# A minibinder against a mycobacterial DUF4192 protein

The binder covers a mostly helical surface of a DUF4192 domain-containing protein from Mycobacterium. Methionine, leucine, isoleucine and alanine side chains give this surface a nonpolar character, while histidine, serine, aspartate and arginine offer partners for polar interactions. All structures and binding effects described here come from computation, and none was measured in a laboratory.

Target sequence: MENALAAAARVADGQSLSDTELARLGCALGDARVRDMLYALAVGENAGAAESLWALLARVLPEPWRVEALVLLAFSAYARGDGPLAGVSLQAALCCEPGHRMAGMLDTALQSGLRPEHIRDIAVTGYQRAEQLGIRLPPRRAFGQRAG

Starting binder, 75 residues: MSEERKRKQSLIAFYIVVMKQDEEFKKIIKGLDLSNIDEELDNMSDEEVDELLKKAKEIFKKYGEDFPRKLIKPP

Folding the sequences together gives this model.
Amino acid sequence: MENALAAAARVADGQSLSDTELARLGCALGDARVRDMLYALAVGENAGAAESLWALLARVLPEPWRVEALVLLAFSAYARGDGPLAGVSLQAALCCEPGHRMAGMLDTALQSGLRPEHIRDIAVTGYQRAEQLGIRLPPRRAFGQRAG
Amino acid sequence: MSEERKRKQSLIAFYIVVMKQDEEFKKIIKGLDLSNIDEELDNMSDEEVDELLKKAKEIFKKYGEDFPRKLIKPP
């Protein structure tokens, strides 16, 4: 989580990522617990920076880590209300990994017309009780309602 | 409506759209108009929402590692 937040801030500032940082992020995307926490970045003060990071990673990472970046990008785009970007990103992810659980669920939701506000509410809830919600985000002890 | 109630309804709406083909869940949502999910949920009592969410979560656990992903995108 901390590495992803730092990387997102640097990308938002126009900075490049080193090969070491990219490798570290790839490892984080391979860790389900870390990856599930990253979905929560779709909401709140870091949402724009996080989305930009996922778009970058989706362009530069090899498989299988690229698929995870595509799904994170799709979730962020969906939460923001950008159905076309969400749809294209999910299609790319499912073409590479047809059995991807989160990509399949998000694609079903998008095709069923589930409104973006529901996605945003799920992301917020993930800070509190991810295991009970089936998204596997770790619980947060305090949210912090302010952006600074 | 409270923020907690909104989050519960959004999670239920998500479960409905992803699990509407599950035979056990179909029985639970049988009386709901799925074309009007948001209105159906708005009309529920807090107790009905809590019970539905509890049942949805239990059924969703069956789909942990076994979610039928191929049914979402046919070959």

In the starting design, the binder's first helix lays Ser10, Ala13, Phe14, Val17 and Val18 along the target between Met105 and Ile122. Binder Asp38 forms a salt bridge with target Arg115, and the binder's fourth helix and C-terminal loop add further contacts. Each mutant is made from the running best and compared with it, and every mutation is in the binder.

## The first helix and the C-terminal loop

What happens when A13G removes a methyl group from the first helix?

Prediction: The mutant is predicted to bind far worse, and the starting design remains the running best. Ala13 rests against target His118, whereas the glycine mutant cannot be placed reliably on the target. Glycine has no side chain to offer the histidine and tends to destabilize helices, so either effect could contribute.

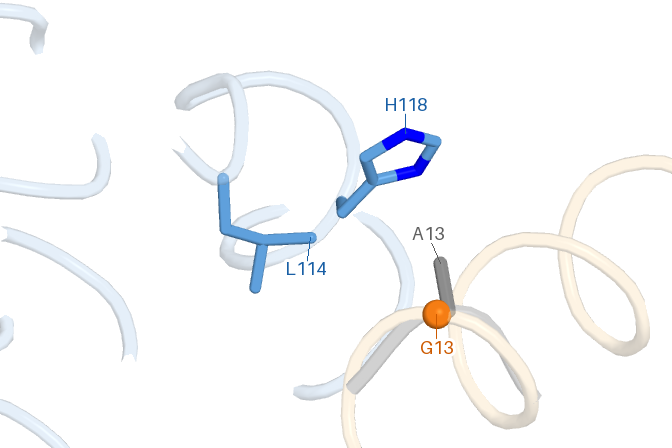
A13G laid onto the earlier pose, with the old side chain in gray, the new residue in orange, and target Leu114 and His118 in blue. In every panel, a dashed line is a polar contact in that particular model; the discussion ignores those that don't recur across predictions.

How does K73E, a charge reversal in the C-terminal loop, affect binding?

Prediction: Predicted affinity rises, and K73E is carried forward. Lys73 has no consistent partner, while Glu73 grazes target Arg129. The binder also shifts: its Lys20 gains a hydrogen bond to target Ser112, its Tyr63 gains a backbone hydrogen bond with target Arg101, and its Leu71 meets target Tyr39. A negative charge plausibly suits the nearby arginine, but the benefit may come from the wider rearrangement.

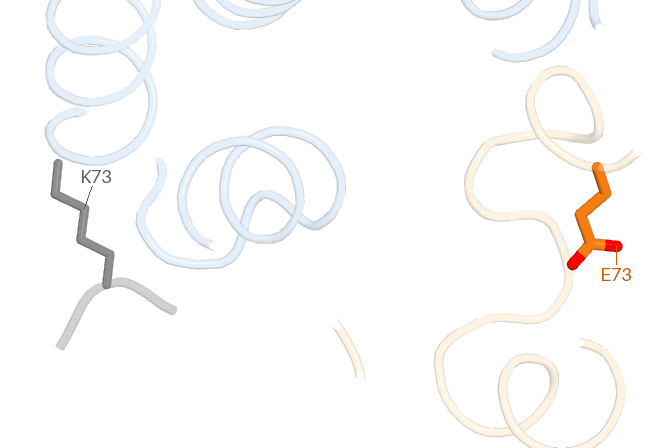
K73E, with the old binder laid onto the new pose and no target residue close enough to draw.

What follows when F67M replaces an aromatic ring in that loop with a flexible chain?

Prediction: The mutant is inferior by the score, so Phe67 stays. Both side chains lie against target Met102, and the contacts alone do not explain the loss. The broad, rigid ring may cover that spot better.

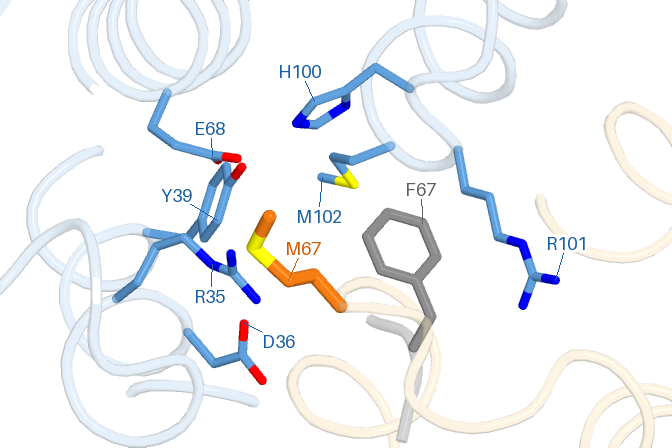
F67M among target residues including Asp36, Tyr39, Arg101 and Met102.

## The contact face of the first helix

What does V17D, which puts a carboxylate on the first helix, do?

Prediction: Predicted affinity falls sharply, and the mutation is dropped. Val17 sits against target Ala109 and Ser112, but with aspartate no dependable binding arrangement emerges. Burying a charge here probably costs its surrounding water without supplying an opposite charge in return.

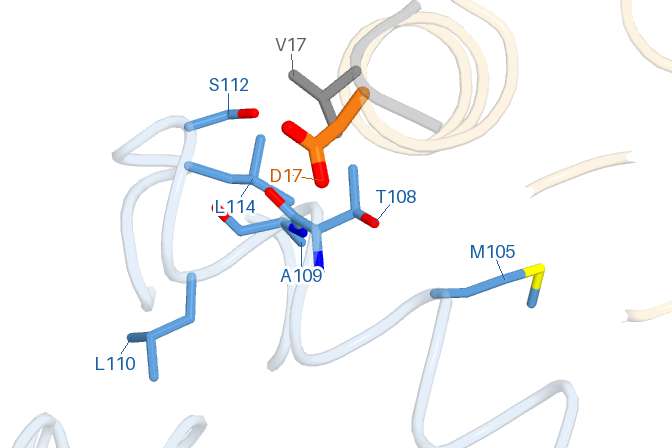
V17D laid onto the earlier pose, near target Thr108, Ala109, Ser112 and Leu114.

How does the design fare when L11F exchanges leucine for an aromatic residue?

Prediction: It is predicted to bind better and becomes the running best, now carrying K73E and L11F. Leu11 only just reaches target Ile122, whereas Phe11 settles against both Ile122 and Thr125. The larger side chain appears to fill space that leucine leaves open.

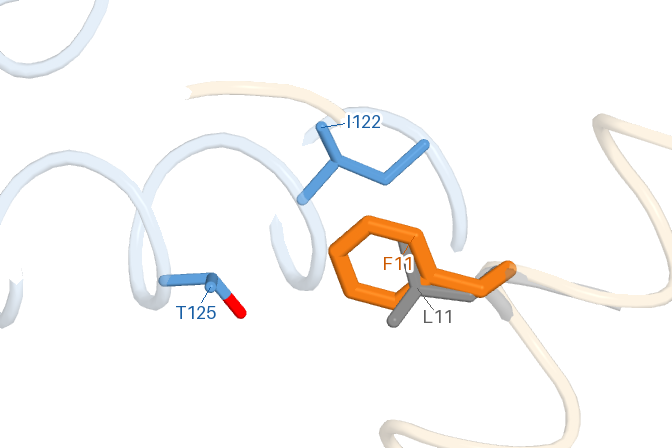
L11F beside target Ile122 and Thr125.

What is the effect of removing a hydroxyl group with S10A?

Prediction: The predicted effect is negative, and Ser10 is retained. Serine fits against target His118 and Asp121 and forms hydrogen bonds to both. Alanine keeps the close contact but loses those bonds, which probably explains the decline. A new contact between binder Arg7 and target Thr125 does not make up for it.

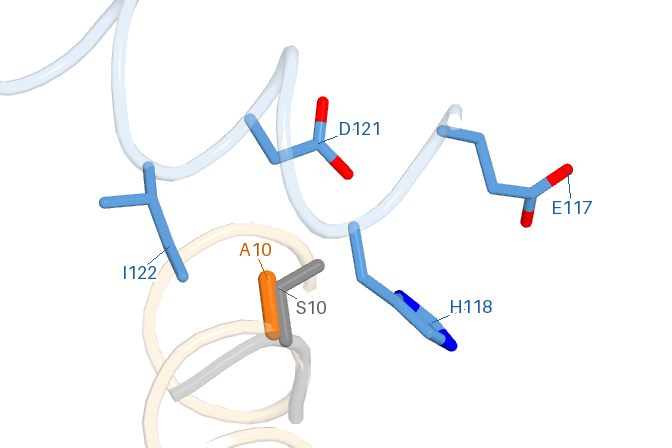
S10A with target Glu117, His118, Asp121 and Ile122.

How does position 17 respond to the positive charge of V17K?

Prediction: Predicted affinity is far lower, so the running best stands. In that design, Val17 nestles among target Ala109, Ser112 and Leu114, while the lysine mutant has no trustworthy placement. Together with V17D, this suggests that the largely nonpolar site disfavors charge of either sign.

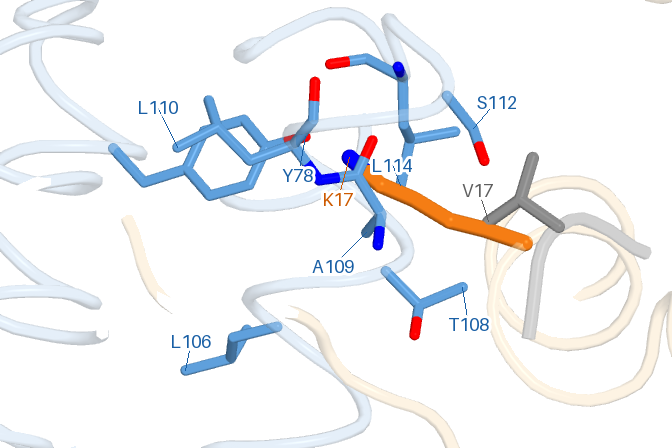
V17K laid onto the earlier pose, among target residues including Ala109, Ser112 and Leu114.

What comes of F14L, which substitutes a smaller hydrophobic side chain?

Prediction: The mutant is far inferior by the score and is set aside. Leucine touches the same target residues as phenylalanine, namely Met105, Leu114 and Ile122, and binder Arg7 and Val18 even gain contacts. The list of partners therefore does not explain the loss. One possibility is that the ring fills this nonpolar space much more completely.

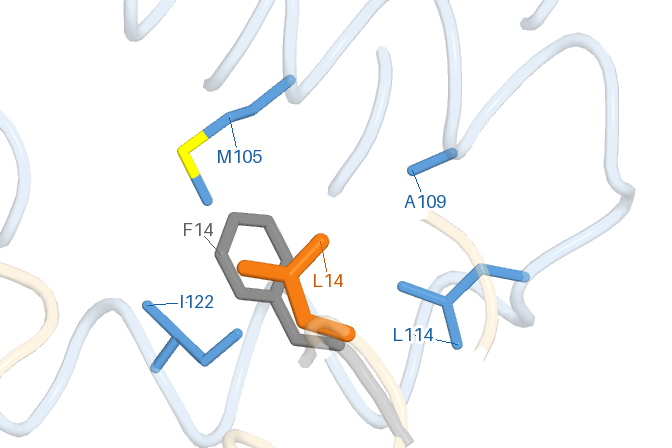
F14L with target Met105, Ala109, Leu114 and Ile122.

## The C-terminal loop and the early turns of the first helix

What happens when K70F trades a charged loop residue for an aromatic one?

Prediction: Predicted affinity is higher, and K70F joins K73E and L11F in the running best. Lys70 makes a backbone hydrogen bond with target Arg129, whereas Phe70 lies against target Tyr39, Ile122 and Gly126. Elsewhere, binder Phe14, Asp66 and Leu71 gain contacts with target Ala109, Arg101 and Met102, respectively, while binder Tyr63 loses its bond to Arg101. The added nonpolar packing seems to outweigh the lost hydrogen bonds.

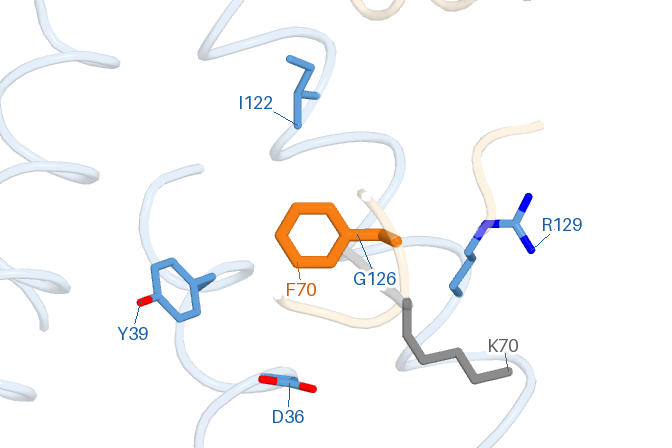
K70F with target Asp36, Tyr39, Ile122, Gly126 and Arg129.

How does R7T, a shorter and uncharged side chain early in the first helix, compare?

Prediction: Predicted affinity is about the same, and the mutation is not adopted. Arg7 only brushes target Asp121, Thr125 and Gln128, and threonine keeps a faint contact with Thr125. Such marginal contacts probably contribute little.

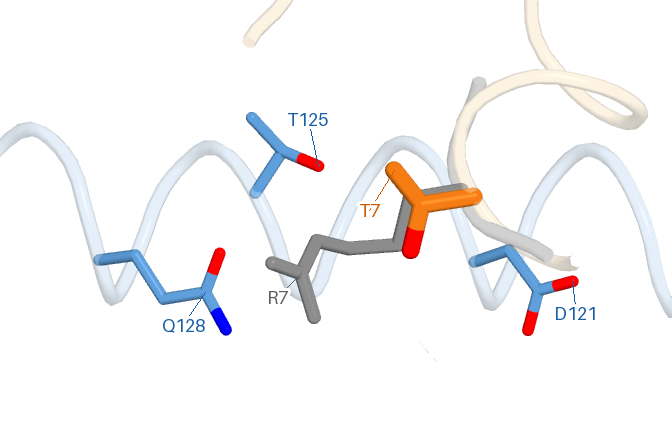
R7T near target Asp121, Thr125 and Gln128.

What does P75S do at the binder's C terminus?

Prediction: The mutant is predicted to bind worse, so Pro75 stays. Proline leans on target Thr125, while serine finds no lasting partner. Binder Tyr63 and Leu71 also lose their packing against target Met105 and Met102, respectively, although other contacts form, including binder Phe70 with target Asp36. The rigid proline ring may help seat the end of the loop.

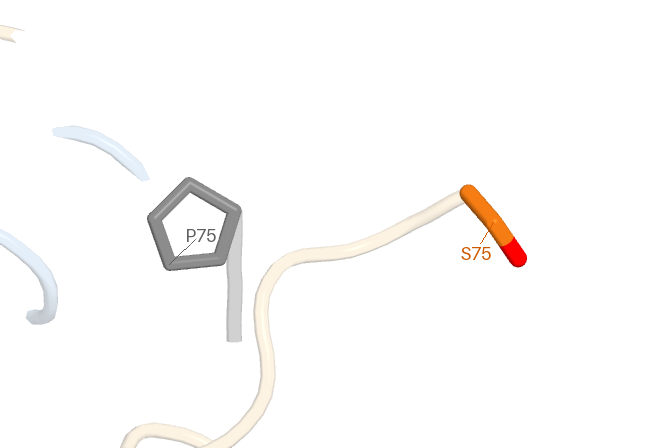
P75S, with the old binder laid onto the new pose and no target residue near enough to show.

What is the result of S10E, which introduces a longer, acidic side chain?

Prediction: The predicted effect is strongly negative, and the running best is unchanged. Ser10 hydrogen-bonds to target His118 and Asp121, but the glutamate mutant yields no convincing bound structure. Glutamate may be too large for the site, and its charge could also repel Asp121.

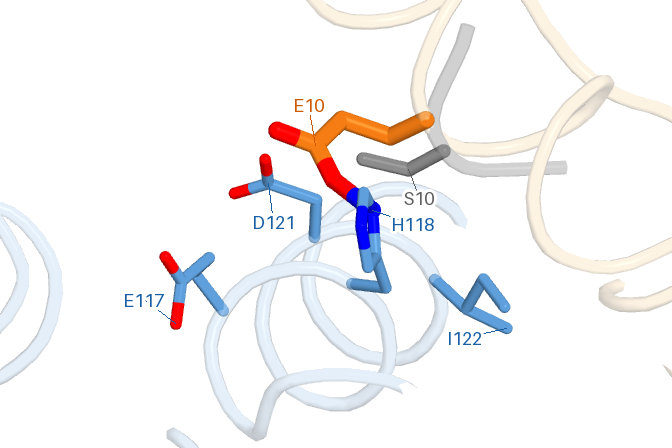
S10E beside target Glu117, His118, Asp121 and Ile122.

How does the loop respond when R69V replaces arginine with a small nonpolar residue?

Prediction: The mutant is roughly level by the score, and Arg69 is kept. Arginine skims target Asp36, while valine skims target Arg129 instead, and binder Tyr63 regains its backbone hydrogen bond with target Arg101. Neither side chain at position 69 engages the target closely, which may explain the tolerance.

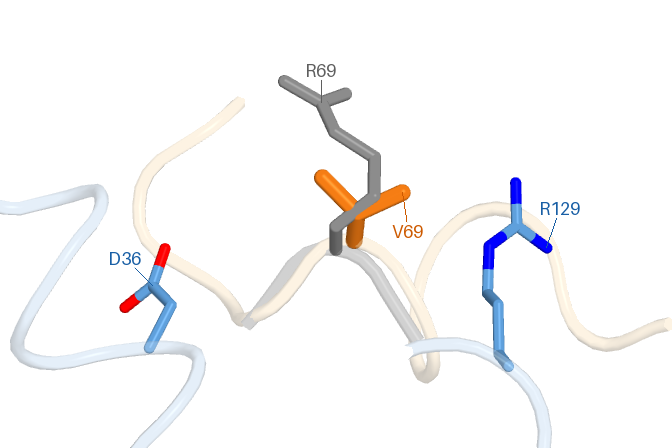
R69V with target Asp36 and Arg129.

## Around target His118 and Ser112

What follows when A13Q puts a longer, polar side chain on the first helix?

Prediction: The predicted effect is about neutral, so Ala13 remains. Both residues rest against target His118. Binder Arg7 gains contacts with target Asp121, Val124 and Gln128, while binder Asp38 loses its hydrogen bond to His118. Read alongside A13G, this suggests that position 13 needs a helix-compatible side chain more than one of a particular size.

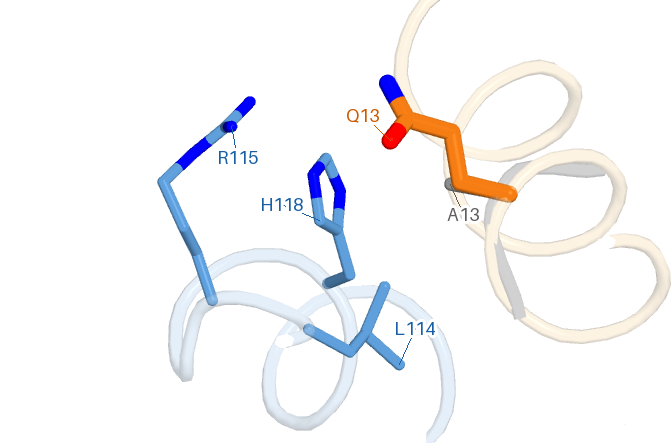
A13Q near target Leu114, Arg115 and His118.

What does V17L, a modest increase in hydrophobic bulk, do?

Prediction: The mutant is predicted to bind about as well and is not carried forward. Leucine keeps valine's contacts with target Ser112 and Leu114 but gives up Ala109, which binder Val18 now touches. Among other changes, binder Pro75 leaves target Thr125. The site seems able to accommodate a somewhat larger nonpolar residue.

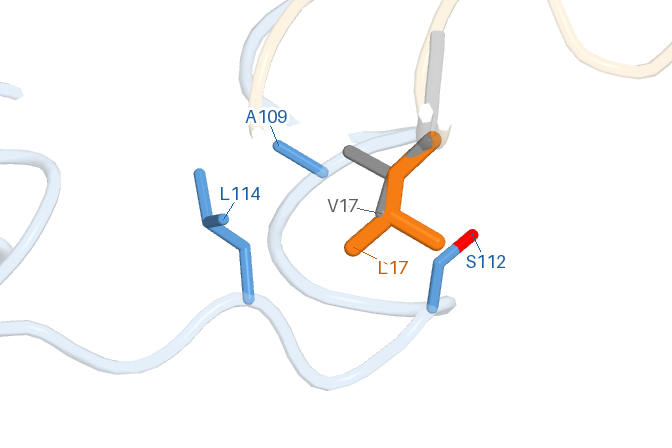
V17L with target Ala109, Ser112 and Leu114.

How does S10K, which brings a positive charge near target Asp121, fare?

Prediction: Predicted affinity falls steeply, and serine stays. In place of Ser10's hydrogen-bonded fit against target His118 and Asp121, there is no reliably modelled complex. Since lysine and glutamate both do far worse despite opposite charges, limited room is a likelier shared cause than the sign of the charge.

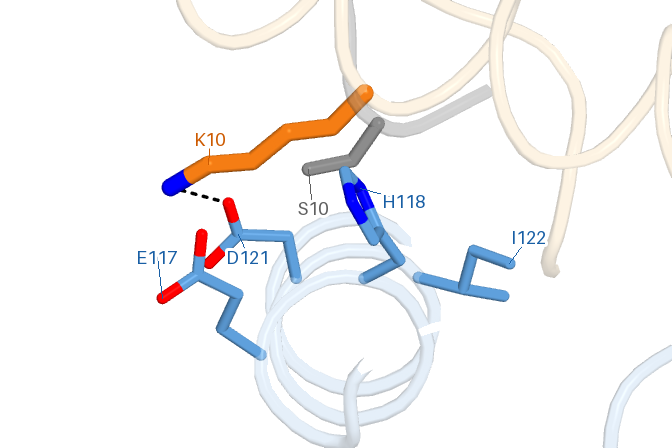
S10K near target Glu117, His118, Asp121 and Ile122.

What happens with V17I, which adds a carbon while keeping valine's branching?

Prediction: Predicted affinity is essentially unchanged, and Val17 is retained. Isoleucine still meets target Ala109 and Ser112 but exchanges Leu114 for Thr108. Binder Lys20 loses its hydrogen bond to Ser112, while binder Tyr63 gains a backbone bond with target Arg101. As with leucine, nonpolar character appears to matter more than exact shape.

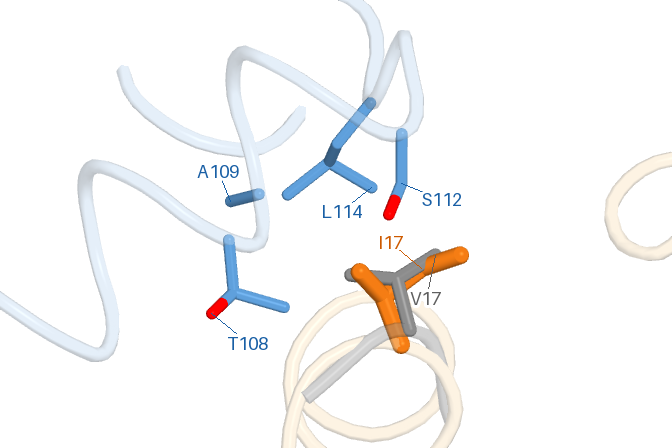
V17I with target Thr108, Ala109, Ser112 and Leu114.

## The whole interface

The best design overall carries L11F, K70F and K73E. It is predicted to bind far better than the starting design, and its interface is modelled with confidence.

Final binder: MSEERKRKQSFIAFYIVVMKQDEEFKKIIKGLDLSNIDEELDNMSDEEVDELLKKAKEIFKKYGEDFPRFLIEPP

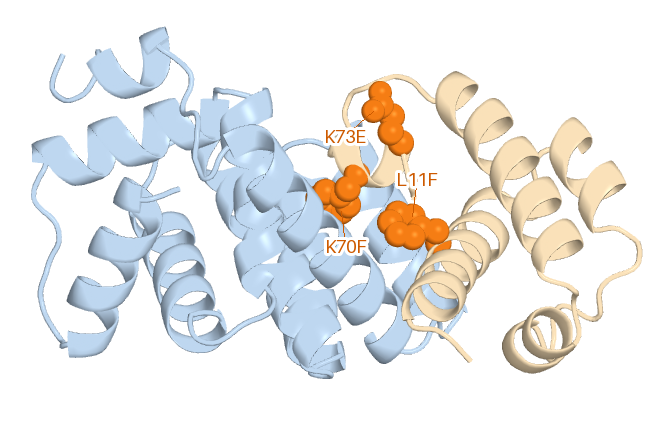
The whole final complex, with the target in pale blue, the binder in pale orange, and the side chains of L11F, K70F and K73E as orange spheres.

The predictions favor a first helix with a nonpolar face toward target Met105, Ala109, Leu114 and Ile122. Phenylalanine is preferred to leucine at binder position 11, and strongly so at 14, while position 17 accepts valine, leucine or isoleucine. Beside target His118, they favor a small, hydrogen-bonding serine at position 10 and allow alanine or glutamine at 13. Binder Asp38 adds a modelled salt bridge to target Arg115, though no mutant tests it.

In the C-terminal loop, the predictions favor phenylalanine at 67 against target Met102, phenylalanine at 70 against target Tyr39 and Ile122, glutamate at 73 near target Arg129, and proline at 75. Binder positions 7 and 69 tolerate the substitutions tried. The changes most worth avoiding, by predicted affinity, are a charge at 17, a long charged side chain at 10, glycine at 13 and leucine in place of the ring at 14.